Side-chain replacements in a minibinder against a Porphyromonas thioesterase

The starting design is a 93-residue minibinder that lays four strands across a patch of strands and loops on a thioesterase from Porphyromonas. Every structure and binding outcome described here is computed, not measured.

Target sequence: MAPKSYLYISPTLIVRDYECDIQGVVNHANYLHYMEHARHQFLRIIGDSFSSKHGEGFDMFVTHAELDYHRSLRSDDTFVIGVTIDRKGPLLVVDEDVIRESDGVVVCSGRVHVAGVQDGRLTRGEYFDILMDYCDKHLKPLPFPCPSH

Starting design: SEEFEDFDLEGAQALLYLEKVERDGEAYAIIYILLLLSDSGERIRVSRRFPESEVGGVEDYNMEDAAELLLQEYGDDPRIASYLRQIIEKLRQ

The binder's Phe4, Leu15 and Tyr17 gather around the target's Pro90, while its Gln13, Leu15, Leu34 and Leu36 meet Leu122 in another target loop. Binder Asp6, Asp8 and Glu19 form salt bridges with target Arg124, Arg121 and Lys88, respectively, and the fourth strand rests on target Phe61, Thr63 and His64. Each mutant is compared with the parent sequence, meaning the best design up to that point.

1. Tyr32His alters a third-strand tyrosine that lies against the target's Lys88 and His113. Judged against the parent sequence, it confers essentially no change in predicted binding and is not kept. The histidine makes no lasting contact with the target, which suggests that the tyrosine's contacts bring little net benefit.

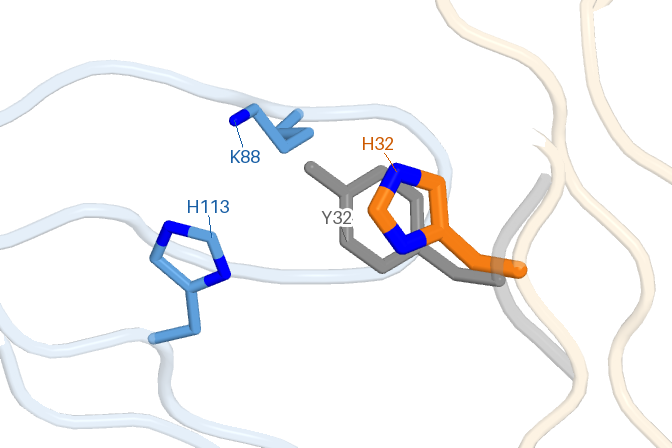
Tyr32His beside target Lys88 and His113, with the old side chain in gray, the new one in orange and target residues in blue. Here and below, any dashes link polar atoms that lie close in one sampled model; some don't hold up in repeat predictions, and the text doesn't count them.

2. Glu19Asp shortens the second-strand acid that pairs with target Lys88. The prediction places it about level with the parent sequence, which stands. Aspartate preserves the salt bridge, although binder Tyr32 no longer touches that lysine. The flexible lysine can probably reach an acid of either length.

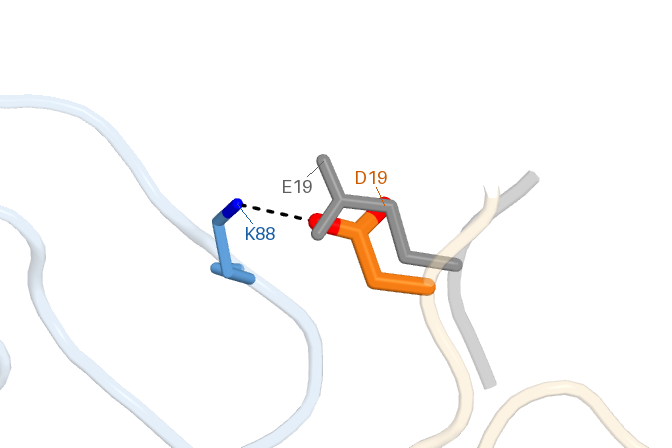
Glu19Asp with target Lys88.

3. Arg45Glu/Arg49Asp reverses two charges on the fourth strand, where Arg45 lies against target Thr63 and His64 and hydrogen-bonds to the Thr63 backbone, and Arg49 has no regular partner. Per the model, the pair probably boosts affinity, and this mutant becomes the parent sequence. Glu45 hydrogen-bonds to target Thr63 and His113, and Asp49 forms a salt bridge with target Lys88, which leaves binder Tyr17 and Glu19. Acids plausibly suit this basic site better than arginines do, but neither replacement can be credited alone.

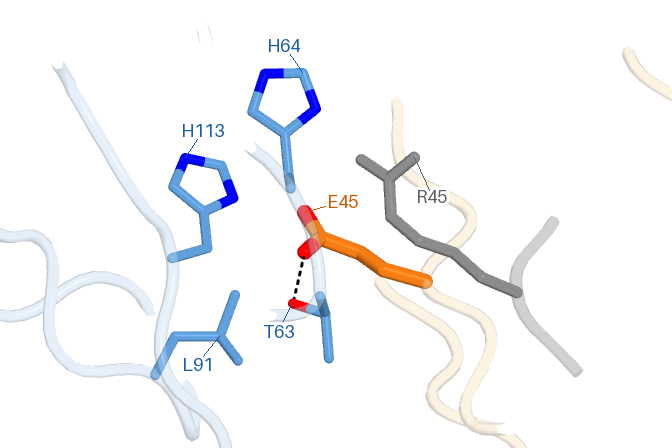
Arg45Glu with target Thr63, His64, Leu91 and His113.

4. Tyr17Leu replaces the second-strand ring that covers target Gly89 and Pro90. The predicted outcome is a loss of affinity, so tyrosine stays. The mutant cannot be placed reliably on the target, leaving its contacts unknown. Aromatic rings often stack well on proline, and a branched leucine may be a poor substitute for that flat surface.

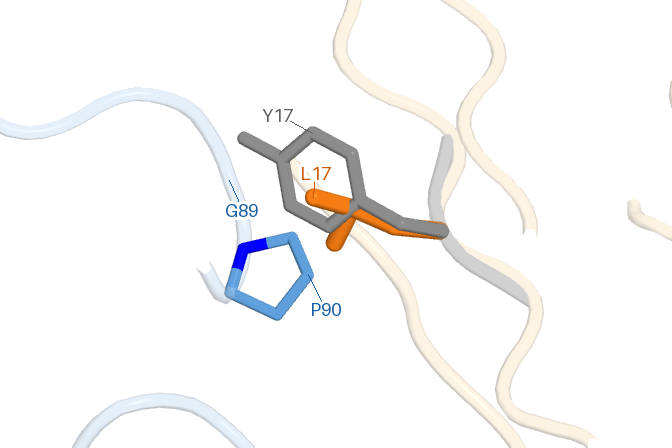
Tyr17Leu laid onto the parent sequence's pose, with target Gly89 and Pro90.

5. Phe4Tyr/Leu36Glu changes a first-strand ring touching target Gly89, Pro90 and Arg124, and a third-strand leucine touching target Leu122. The mutant shows greatly reduced predicted binding and is dropped. No dependable bound arrangement emerges. Placing a charge against the nonpolar Leu122 could be costly, but the added hydroxyl at position 4 may also contribute.

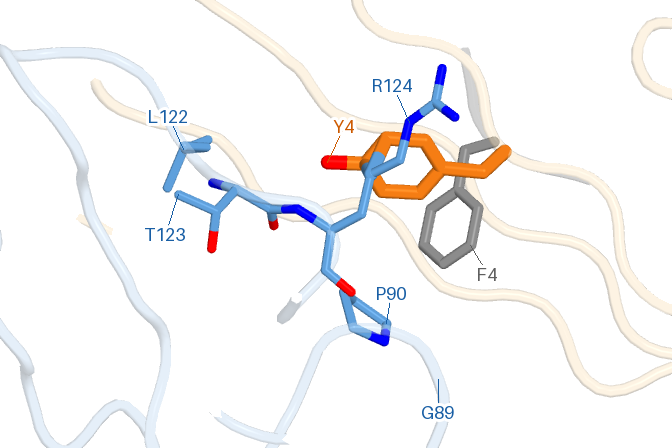
Phe4Tyr with target Gly89, Pro90, Leu122, Thr123 and Arg124.

6. Leu36Trp puts a large aromatic side chain in place of the leucine next to target Leu122. Relative to the parent sequence, it confers diminished predicted binding and is set aside. Tryptophan reaches target Val117 and Gly120 as well as Leu122, but binder Leu34 loses Leu122 and binder Phe4 loses target Gly89. The extra bulk seems to gain its contacts at the expense of packing elsewhere.

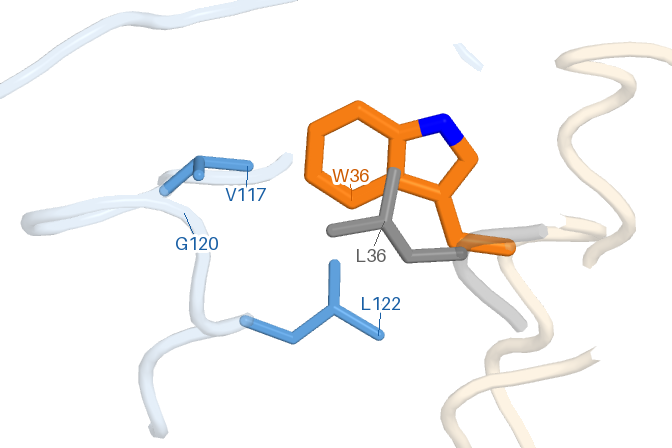
Leu36Trp with target Val117, Gly120 and Leu122.

7. Leu36Val shortens the same leucine beside target Leu122. The calculation places it far below the parent sequence, and leucine is retained. The model finds no convincing way to seat this mutant. Taken with the tryptophan result, this suggests that being nonpolar is not enough here, and that leucine's size and shape matter.

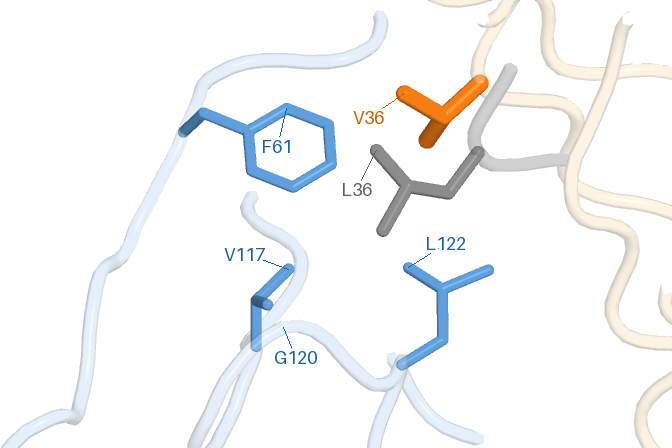
Leu36Val with target Phe61, Val117, Gly120 and Leu122.

8. Arg43Val exchanges a fourth-strand arginine resting on target Phe61 for a small nonpolar residue. According to the model, it probably raises affinity by a large margin, and it is carried forward. Valine fits against target Phe61, Thr63 and Leu122, while binder Leu36 gains contact with target Gly120 and binder Glu45 settles against Thr63. The likely reason is that a compact, strand-favoring side chain covers this largely nonpolar patch without bringing a charge into it.

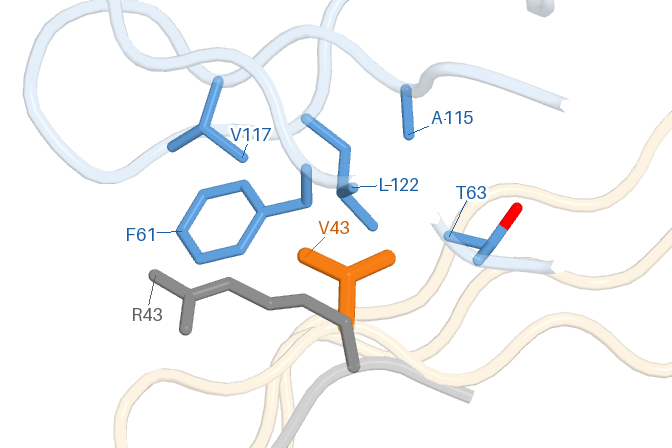
Arg43Val with target Phe61, Thr63, Ala115, Val117 and Leu122.

9. Glu45Asn puts a shorter, neutral amide in place of the acid that hydrogen-bonds to target Thr63 and His113. A large loss of affinity is predicted, and glutamate remains. Asparagine still bonds to Thr63 but has no contact with His113. Reaching that histidine therefore appears important, though the effects of length and charge cannot be separated.

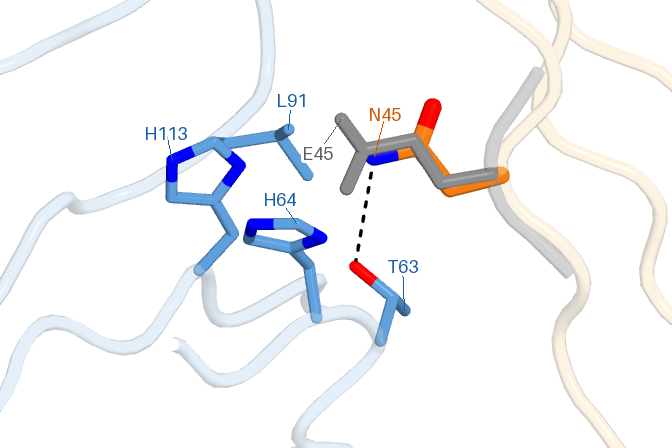
Glu45Asn with target Thr63, His64, Leu91 and His113.

10. Asp65Glu lengthens an acid in the binder's first helix that has no persistent target contact. The mutant shows practically unchanged binding in the model, and the parent sequence stands. Glutamate also stays clear of the target, as might be expected for a conservative replacement away from the interface.

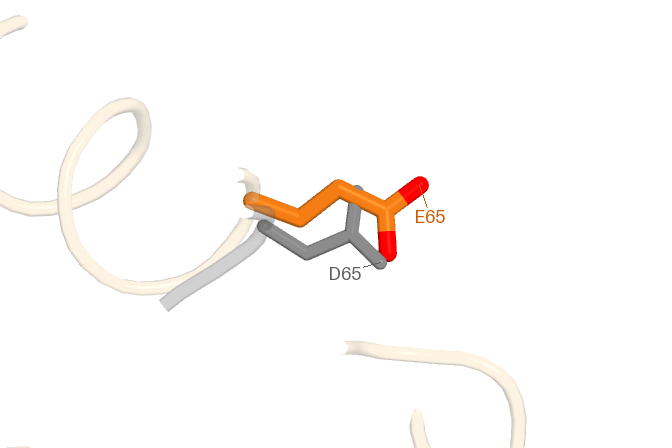
Asp65Glu, with no target residue near enough to be drawn.

11. Leu34Val trims a third-strand leucine that sits against target Pro90, Leu91 and Leu122. Compared with the parent sequence, it confers weaker predicted binding and is not adopted. Valine retains only Leu122, while binder Leu36 loses target Val117 and binder Val43 loses Leu122. The shorter side chain probably cannot span the space between the two target loops.

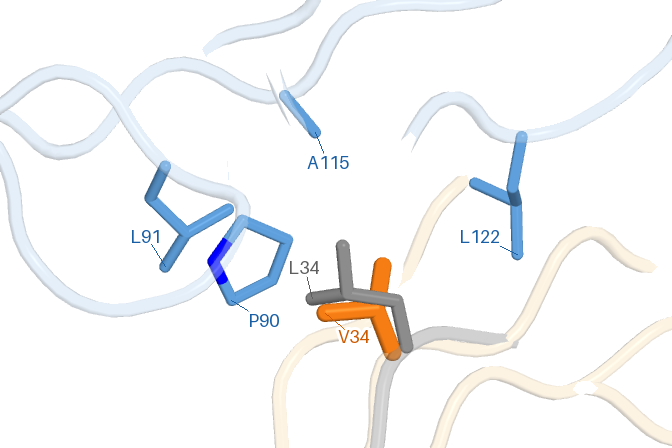
Leu34Val with target Pro90, Leu91, Ala115 and Leu122.

12. Tyr32Ile replaces a tyrosine that now hydrogen-bonds to target Lys88 and leans on both Lys88 and Leu91. Modelling places it above the parent sequence, which it succeeds. Isoleucine itself has no consistent target contact. Instead, binder Ile31 and Ile33 meet Lys88, binder Gln13 gains a hydrogen bond to the target's Gly120 backbone, and binder Leu34 loses its contacts. The third strand appears to shift, so the benefit may be indirect, perhaps because isoleucine favors a strand arrangement that tyrosine and histidine do not.

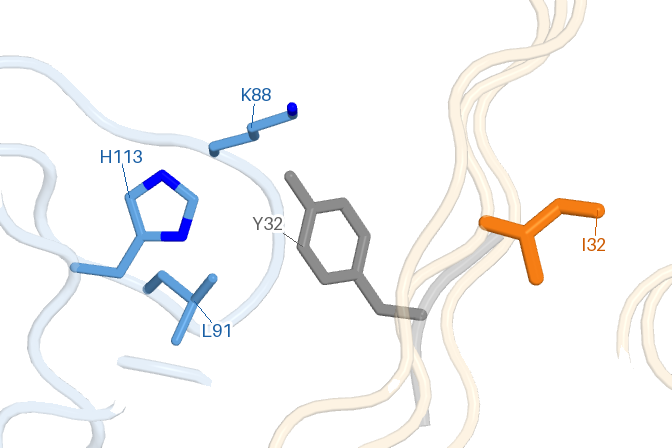
Tyr32Ile with target Lys88, Leu91 and His113.

13. Ala14Ile enlarges a second-strand residue that only grazes target Leu122. Per the model, it probably does not alter affinity, and alanine is kept. Isoleucine is just as marginal a contact. Target Lys88 trades binder Ile31 and Ile33 for Ile30 and Ile32, hinting that the third strand has more than one comparable arrangement.

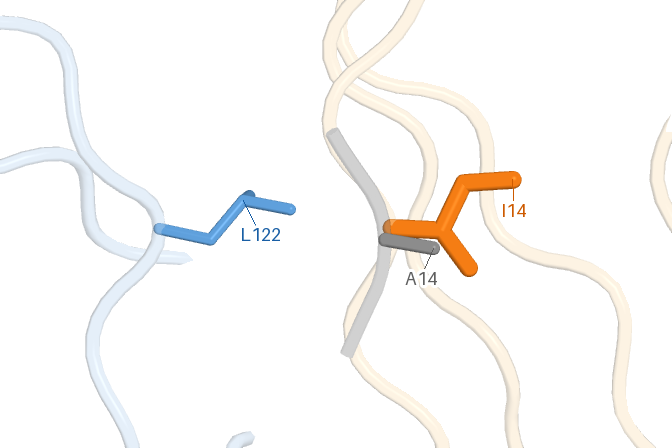
Ala14Ile with target Leu122.

14. Phe4Ser/Asp6Glu removes the ring lying on target Gly89, Pro90 and Arg124 and lengthens the acid paired with Arg124. The predicted outcome is no appreciable change in affinity, and neither replacement is kept. Ser4 hydrogen-bonds to Arg124, and Glu6 forms salt bridges with target Arg121 and Arg124. These polar contacts may offset the lost packing, although neither replacement is tested alone.

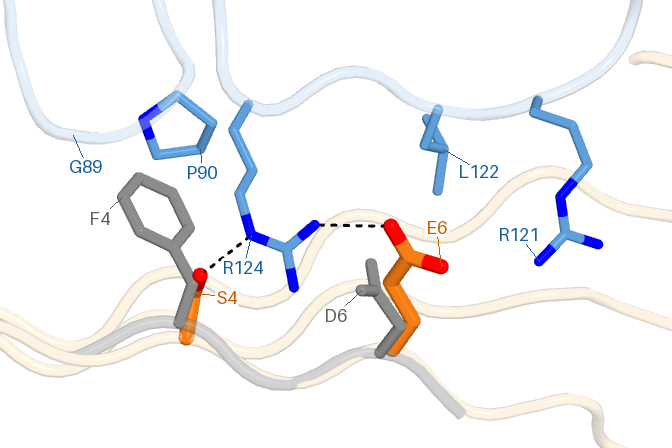
Phe4Ser/Asp6Glu with target Gly89, Pro90, Arg121, Leu122 and Arg124.

15. Leu15Phe places a ring where a second-strand leucine touches target Pro90, Leu122 and Arg124. The mutant shows reduced computed binding and is discarded. Phenylalanine lies along target Leu122, Thr123 and Arg124 but gives up Pro90, and binder Gln13 loses its bond to target Gly120. Leucine seems better shaped to touch both loops at once.

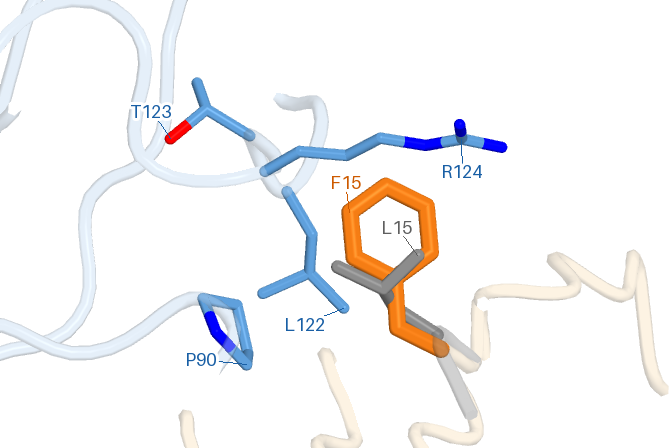
Leu15Phe with target Pro90, Leu122, Thr123 and Arg124.

The best design overall is mutant 12, which carries Tyr32Ile/Arg43Val/Arg45Glu/Arg49Asp. It is predicted to bind far better than the starting design, and its interface is modelled with confidence.

Final design: SEEFEDFDLEGAQALLYLEKVERDGEAYAIIIILLLLSDSGEVIEVSRDFPESEVGGVEDYNMEDAAELLLQEYGDDPRIASYLRQIIEKLRQ

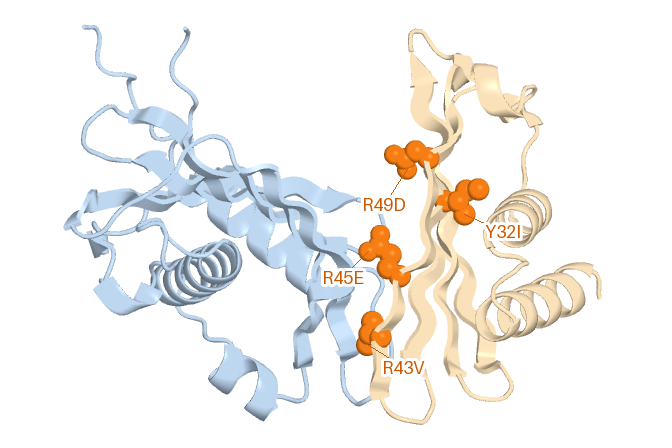
The whole final complex, with the target in pale blue, the binder in pale orange and the side chains that differ from the start as orange spheres.

The predictions favor a closely fitted nonpolar center over the target's Pro90, Leu91, Val117 and Leu122. On the binder, that means leucine at 15 and an aromatic ring at 17, with a small nonpolar residue at 43 against target Phe61. Isoleucine is favored at 32, apparently for its effect on the third strand, which in the final model meets the target through Ile31, Ile33, Leu35 and Leu37. Leucine is the best residue tried at 34 and 36, but those comparisons predate the apparent shift, so which of this strand's side chains face the target is less certain.

Around that center, the predictions favor acidic and polar side chains, especially a glutamate at 45 that reaches both target Thr63 and His113. Binder Asp6, Asp8 and Asp49 pair with target Arg124, Arg121 and Lys88, and binder Gln13 bonds to the target backbone at Gly120 and Leu122. The replacements to avoid, by the same predictions, are a short amide at 45, leucine at 17, valine at 34 or 36, bulky rings at 15 or 36, and arginine at 43. A charge at 36 is also suspect, although it is tested only alongside another replacement.